# Learning what an SH3 domain-containing protein asks of a minibinder

Target, a bacterial SH3 domain-containing protein: MKLVVTERHLGEGIFPVFSAGSKVTELNPCKKYKNWTAGTIDGYPTYLPLDYLNKDILTRDYNPTELVASENSIVELLEVVYEWALVKNQDGSIGWLPFEILKSLDFT

Starting binder, a 90-residue minibinder: MSEEEEKKFRKELIEKMKKIVEAGNEENVLDQFTPEEIELLIQLFKVLMIELYKQEKLRDAFQEVIDAMKNGELSPYNFEMLKILVKKFQ

Folding the sequences together gives this model.
């Protein structure tokens, strides 16, 4: 399914892919996004969804990198987790975008 | 699969779901779909979560349908969400 980006997004930097079984430290609930938590994985402070966490262990491979995207760009939907979508752009780059800057082409 | 084939497949899936919803038969709904059709239905509910993101209760309900489709179990409440899917994509 394809979506249009309705607002420019700059992201918070580039992260490696963290492996399932990695320990997450410094857990602190996120106030802005329900069911997300701050945590440190392999020395990288970041955010992760509670669905990807069992106690303090990452339950799947996870890259928290947000997609750098231009307004009106087209992305392919890969996954949704709470208020965020994992998407792929036309260059094949994969990253997270919040729902509030996404719109379906099927409804536009 | 080509974009034209995907568009046709989606249209046929929505028409199939529309008939099931209009018949009001809430039993064995998932048994009427192939694994490929279930995967597309899950994607369509994900799109609804994005389009209706300000409606938290609907987002939670759509997530519940997605989980139910993966587990092979639909509740009567999940059936009401199928009506919303048909209305939005028909």
């Amino acid at each position: 399914m394809k979506l249009v980006v309705t607002e420019r997004h700059l992201g918070e930097g580039i992260f490696p892919v963290f492996s399932a079984g990695s320990k997450v430290t410094e857990l602190n609930p996120c106030k802005k996004y329900k069911n997300w938590t701050a945590g440190t994985i392999d020395g990288y402070p970041t955010y992760l969804p509670l669905d990807y966490l069992n106690k303090d262990i990452l339950t799947r491979d996870y890259n928290p990198t947000e997609l750098v995207a231009s307004e009106n760009s087209i992305v392919e939907l890969l996954e949704v987790v709470y208020e965020w979508a994992l998407v792929k752009n036309q260059d094949g780059s994969i990253g997270w975008l919040p729902f509030e800057i996404l719109k379906s082409l099927d409804f536009t | 699969m080509s974009e034209e084939e995907e568009k046709k497949f989606r249209k046929e899936l929505i028409e199939k779901m529309k008939k099931i919803v209009e018949a009001g038969n809430e039993e064995n709904v998932l048994d009427q779909f192939t694994p490929e059709e279930i995967e597309l239905l899950i994607q369509l509910f994900k799109v609804l979560m994005i389009e209706l993101y300000k409606q938290e209760k609907l987002r939670d309900a759509f997530q519940e349908v997605i989980d139910a489709m993966k587990n092979g179990e639909l509740s009567p409440y999940n059936f009401e969400m199928l009506k919303i899917l048909v209305k939005k994509f028909q």

The site on the target is a greasy patch edged with charge. Target Met1, Leu3, Leu77, Val80, Phe99, Leu102 and Phe107 supply the apolar surface, while target Lys2, Lys34, Glu79 and Asp106 sit around it. The binder covers this patch mainly with helix 2, helped by residues from its other helices. Every structure here is modelled and every effect on binding is a computed prediction, not a measurement.

Each variant is built on the parent, meaning the best-ranked design so far. The starting binder is the first parent.

## Helix 2 and the residues flanking it

Problem: Arg10Lys/Lys54His/Gly72Arg alters helix 1, helix 2 and a loop. Arg10Lys keeps a positive charge, and Gly72Arg adds one. How does the variant rank?

Solution: It ranks far worse, so the parent stays. The model no longer places the binder with confidence. In the parent, Arg10 forms a salt bridge with target Asp106, while Lys54 and Gly72 have no steady target contact. These contacts don't show which mutation does the harm.

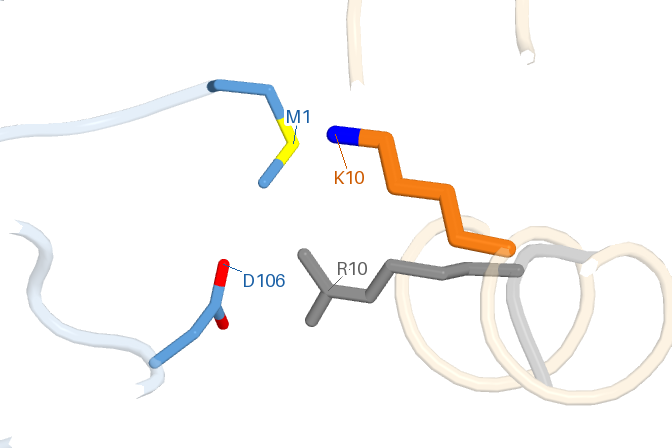
Close-up of Arg10Lys laid onto the earlier design's pose, with the old side chain gray, the new one orange and target Met1 and Asp106 blue. Dashes in these pictures mark polar contacts in a single prediction; the description keeps to bonds found in a majority of the models.

Problem: Lys46Ser/Lys88Leu/Phe89Ile shortens a helix 2 side chain and changes two neighbors on helix 4. Does the parent tolerate this?

Solution: The trio is predicted to be very harmful, and the parent is kept. Lys46 pairs with target Glu79 and covers target Val80; Lys88 and Phe89 both touch target Phe107. No reliable placement survives. Serine may simply be too short to cover Val80, though the three effects can't be separated.

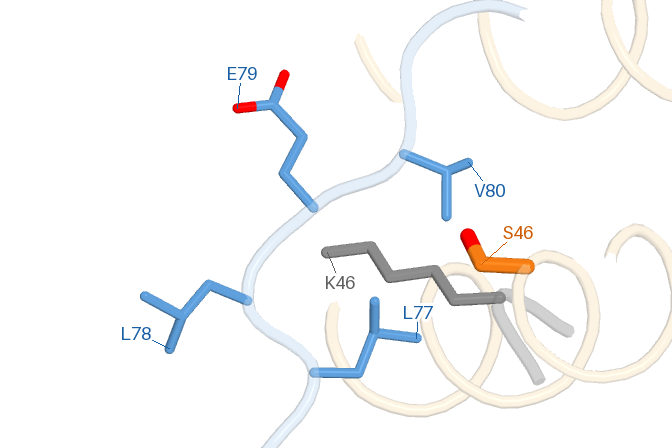
Close-up of Lys46Ser near target Leu77, Leu78, Glu79 and Val80.

Problem: Leu44Tyr/Ile50Pro/Glu51Gln falls entirely within helix 2. What happens to predicted binding?

Solution: It is predicted to weaken greatly, leaving the parent in place. Ile50 sits at the center of the patch, against target Leu3, Leu77, Val80, Phe99 and Leu102. Leu44 meets target Met1, and Glu51 hydrogen-bonds to the backbone of target Ser104. With the variant, the pose is lost. Proline fits poorly inside a helix, a likely but unisolated cause.

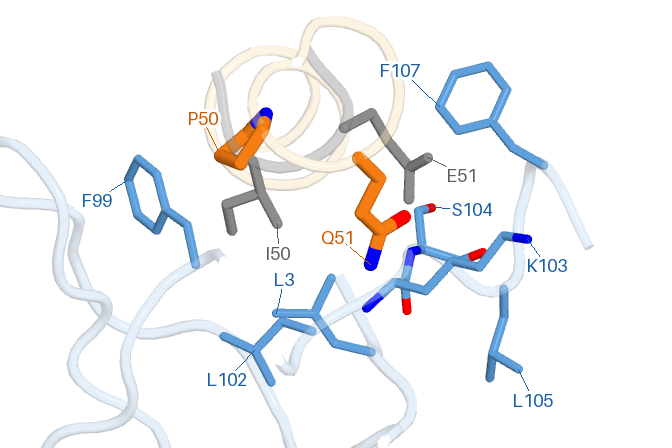
Close-up of Ile50Pro and Glu51Gln laid onto the earlier design's pose, near target Leu3, Phe99, Leu102, Lys103, Ser104, Leu105 and Phe107.

Problem: Glu3Tyr/Val47Phe/Met49Trp puts three aromatic side chains on helices 1 and 2. Is the extra ring surface useful?

Solution: Not by this prediction: the variant ranks far worse, and the parent remains. Glu3 had paired with target Lys2, Val47 had touched target Met1 and Phe107, and Met49 had lain against target Val80 and Phe99. The model now finds no trustworthy arrangement. Bulky, rigid rings at 47 and 49 may not fit, but no single mutation can be blamed.

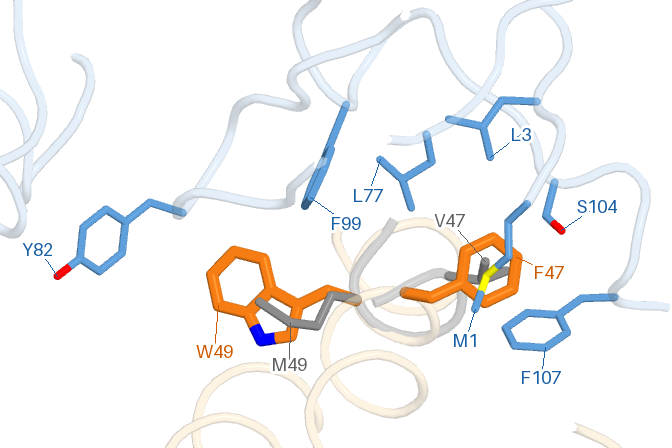
Close-up of Val47Phe and Met49Trp near target Met1, Leu3, Leu77, Tyr82, Phe99, Ser104 and Phe107.

## Helix 1, the Gly72 loop and the Phe107 corner

Problem: Glu6Lys reverses a charge on helix 1. How much does that matter?

Solution: The mutation is predicted to be harmless, ranking about level with the parent, which is retained. Neither Glu6 nor Lys6 holds a steady target contact, which probably explains the small effect. Elsewhere, Phe89 loses its contact with target Asp106.

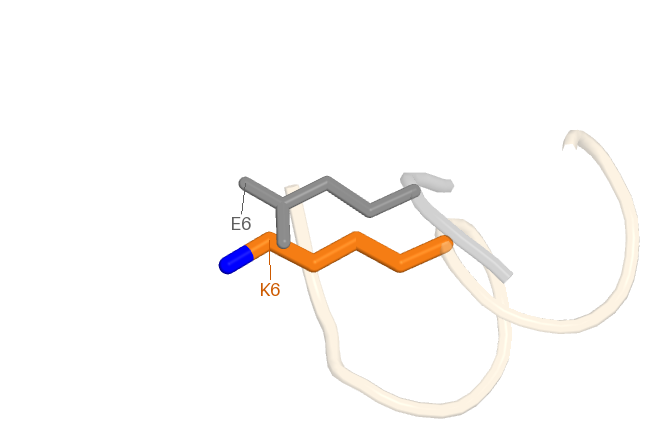
Close-up of Glu6Lys, with no target residue close enough to be drawn.

Problem: Gly72Arg, seen earlier in a group, is now tried alone. What does the single loop mutation do?

Solution: On its own it ranks far worse, and the parent stands. Gly72 doesn't steadily touch the target, yet the confident pose disappears, so contacts don't explain the result. It also means that Arg10Lys and Lys54His can't be judged from their shared variant.

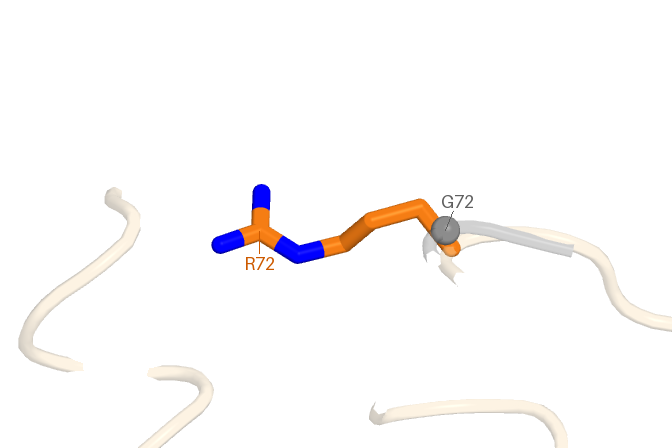
Close-up of Gly72Arg laid onto the earlier design's pose, with no target residue close enough to be drawn.

Problem: Lys46Met/Val47Met/Phe89Leu places two flexible, apolar side chains on helix 2 and swaps an aromatic for an aliphatic on helix 4. Better or worse?

Solution: The variant is predicted to strengthen binding and becomes the new parent, carrying all three mutations. Met46 gives up the salt bridge with target Glu79 but touches target Leu77, Glu79 and Val80. Met47 reaches target Leu3, Leu77 and Ser104 as well as Met1 and Phe107. Leu89 keeps target Phe107 and loses Asp106. Broader apolar cover is a plausible reason, with credit still shared.

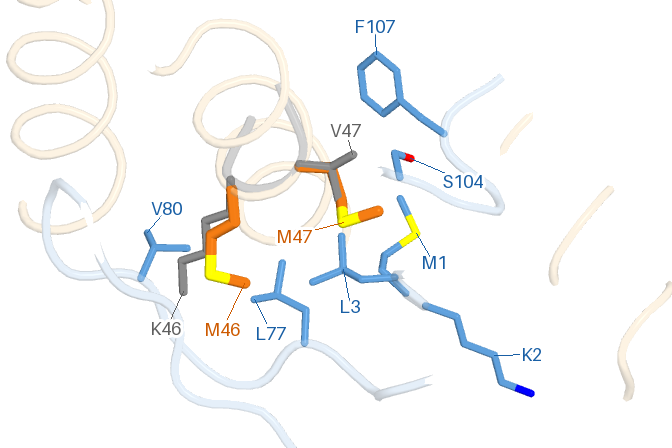
Close-up of Val47Met and Lys46Met near target Met1, Lys2, Leu3, Leu77, Val80, Ser104 and Phe107.

## From helix 2 across to helix 3

Problem: Leu48Phe/Met49Ile/Glu51Ile makes this stretch of helix 2 more hydrophobic. Does the new parent gain?

Solution: No, the variant ranks far worse and is set aside. Leu48 had touched target Phe107, Met49 had met target Val80, Tyr82 and Phe99, and Glu51 had hydrogen-bonded to the backbone of target Ser104. None of this is confidently modelled any longer. Phe48 may be too large for its place, but the mutations came together.

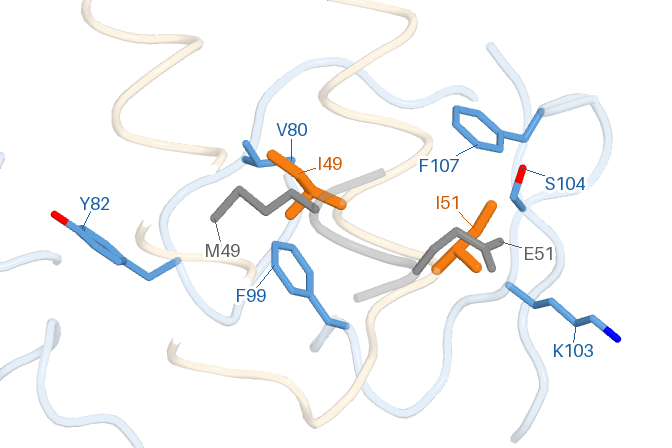
Close-up of Met49Ile and Glu51Ile laid onto the earlier design's pose, near target Val80, Tyr82, Phe99, Lys103, Ser104 and Phe107.

Problem: Phe62Tyr adds one hydroxyl group on helix 3. Can so small a mutation shift the ranking?

Solution: It can: this variant ranks better and becomes the parent, adding Tyr62 to the earlier three mutations. Residue 62 has no steady target contact before or after, so any benefit is indirect. Tyr53 now touches target Glu83, Lys54 hydrogen-bonds to the backbone of target Leu102, and Leu58 meets target Phe99. In exchange, Ile50 loses target Leu77 and Val80, and Arg10 loses a hydrogen bond to the backbone of Phe107. Why Tyr62 brings this about is unclear.

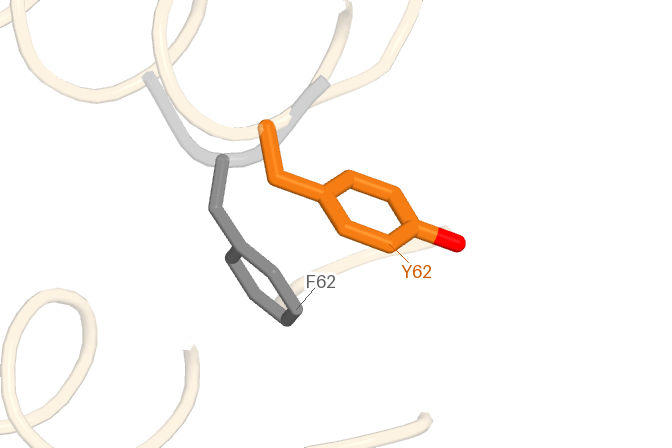
Close-up of Phe62Tyr, with no target residue close enough to be drawn.

Problem: Met46Lys returns position 46 to its starting residue. Is a charge preferable here?

Solution: The reversal is predicted to weaken binding greatly, so Met46 stays in the parent. Lys46 regains the salt bridge with target Glu79 and still covers Val80, but loses target Leu77 and Leu78. Farther off, Leu58 and Asp60 also lose contacts. The likely lesson is that apolar cover outweighs the salt bridge here.

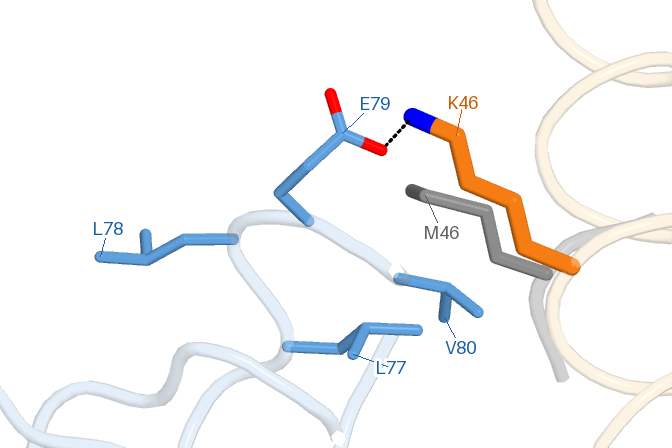
Close-up of Met46Lys near target Leu77, Leu78, Glu79 and Val80.

Problem: Tyr53Phe removes a single hydroxyl from helix 2 but keeps the ring. Is the ring enough?

Solution: Apparently not, as the variant ranks far worse and the parent keeps Tyr53. Phe53 still touches target Phe99 and Glu100 but not Glu83. Lys54 loses its hydrogen bond to the backbone of Leu102, and Asp60 loses one to target Asn35. A new salt bridge from Arg59 to target Glu83 doesn't compensate. The polar hydroxyl probably matters at this mixed edge.

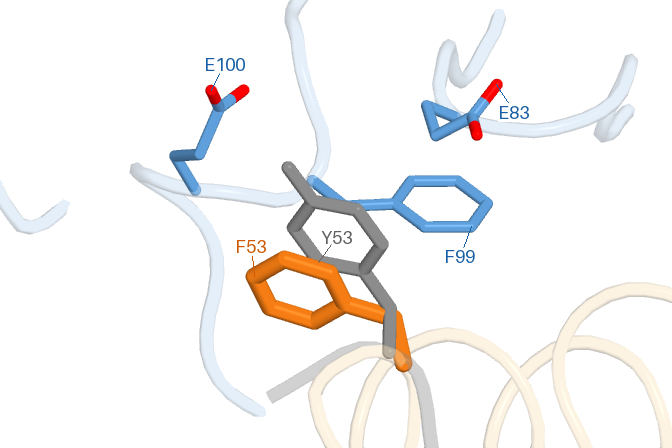
Close-up of Tyr53Phe near target Glu83, Phe99 and Glu100.

## Around Phe107, Val80 and Lys34

Problem: Leu85Asn exchanges an apolar helix 4 side chain for a polar one. What follows?

Solution: The mutation is predicted to be very harmful, and the parent is unchanged. Leu85 rests against target Phe107; with Asn85, the model has no dependable pose. A polar amide is probably a poor partner for that aromatic ring.

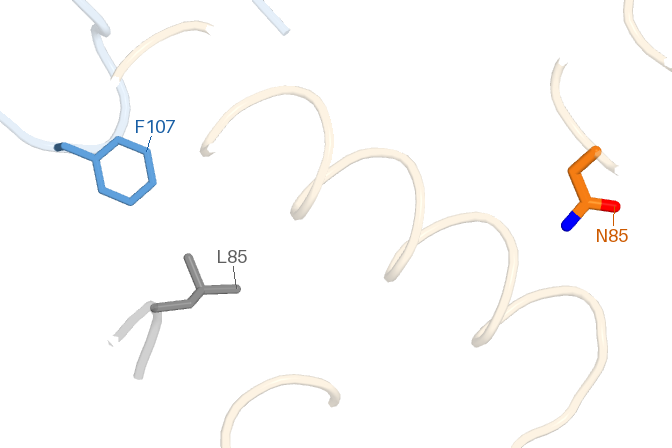
Close-up of Leu85Asn laid onto the earlier design's pose, near target Phe107.

Problem: Met49Leu/Glu51Asp/Ile66Asn combines two conservative swaps on helix 2 with a polar one on helix 3. Does it hold up?

Solution: The variant ranks far worse, and the parent survives intact. Met49 covers target Val80 and Phe99, Glu51 lies by target Ser104 and Phe107, and Ile66 only grazes Val80. Confidence in the complex is lost. Asp51 is shorter than glutamate and may not reach as well, but the causes remain tangled.

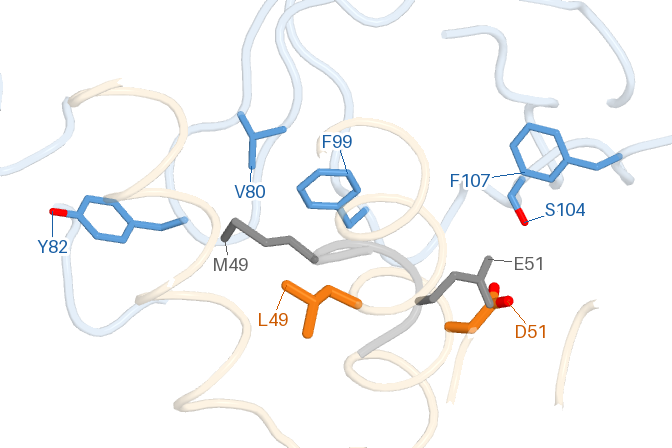
Close-up of Glu51Asp and Met49Leu near target Val80, Tyr82, Phe99, Ser104 and Phe107.

Problem: Leu48Ile/Ile50Leu/Asp60Glu preserves the character of all three residues. Is character sufficient?

Solution: The prediction says no: binding weakens greatly and the parent stays. Leu48 touches target Phe107, and Ile50 meets target Leu3, Phe99 and Leu102. Asp60 pairs with target Lys34, hydrogen-bonds to Asn35 and touches Tyr82. The variant yields no secure placement. Side-chain shape may matter as much as polarity, though which swap hurts is unknown.

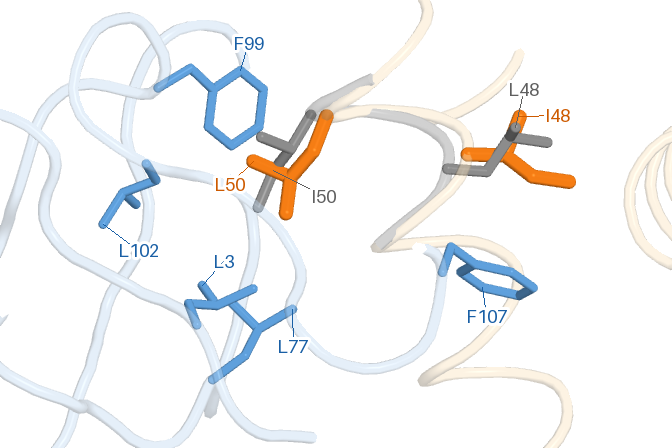
Close-up of Ile50Leu and Leu48Ile near target Leu3, Leu77, Phe99, Leu102 and Phe107.

Problem: Met49Trp/Glu51Leu/Leu89Trp adds two large aromatics and removes a charge. Does the patch accept them?

Solution: It ranks far worse, so none is adopted. Met49 had covered target Val80 and Phe99, Glu51 had touched Ser104 and Phe107, and Leu89 had touched Phe107. The modelled complex is no longer credible. The tryptophans may be too bulky, but this variant can't separate them from Glu51Leu.

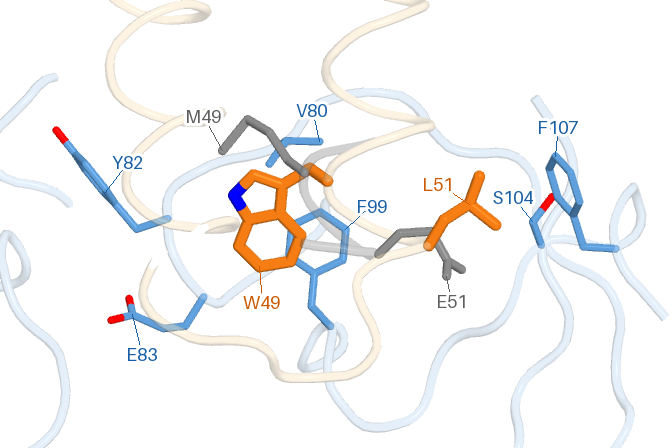
Close-up of Met49Trp and Glu51Leu near target Val80, Tyr82, Glu83, Phe99, Ser104 and Phe107.

Problem: Leu48Val trims one carbon from a helix 2 side chain. Is the smaller residue acceptable?

Solution: The mutation is predicted to be very harmful, and the parent keeps Leu48. Leucine touches target Phe107; with valine, no confident complex is modelled. The shorter side chain may fill this spot poorly.

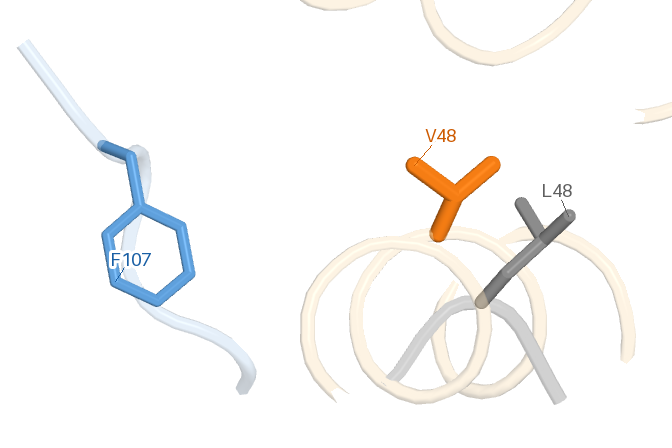
Close-up of Leu48Val near target Phe107.

## The resulting design

The best design overall carries Lys46Met/Val47Met/Phe62Tyr/Phe89Leu and ranks far better than the starting binder, with a confidently predicted interface.

Final binder: MSEEEEKKFRKELIEKMKKIVEAGNEENVLDQFTPEEIELLIQLFMMLMIELYKQEKLRDAYQEVIDAMKNGELSPYNFEMLKILVKKLQ

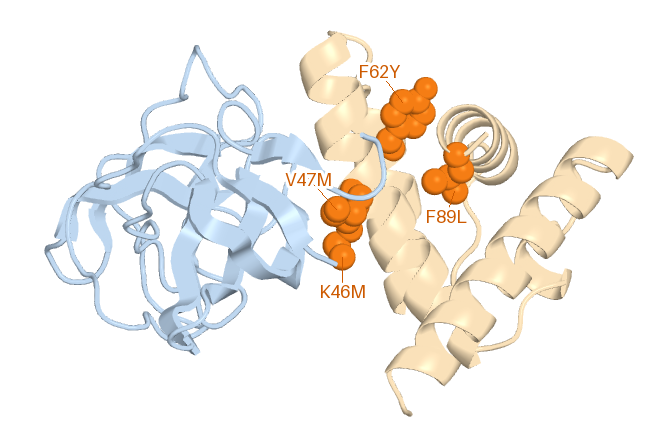
The whole final complex, with the target pale blue, the binder pale orange and the side chains that differ from the start shown as orange spheres.

## What this target wants from a binder

The predictions favor a helix 2 that lays apolar side chains over the target's patch. The clearest case is position 46, where methionine beats lysine in a direct test despite losing a salt bridge. Met47 and Leu89 belong to a favorable group, but their separate worth is untested.

Leu48 and Leu85 should stay leucine against target Phe107: valine at 48 and asparagine at 85 each fail alone. Tyr53 needs its hydroxyl as well as its ring. Ile50, Met49, Glu51 and Asp60 are best left alone, with less certainty, because their replacements failed only in groups.

Residues away from the interface count too. Tyr62 helps and Arg72 hurts, neither through a steady target contact, while position 6 seems permissive. The predictions advise against trading apolar cover for charge at 46, placing polar groups against Phe107, or assuming that a similar residue is an equivalent one.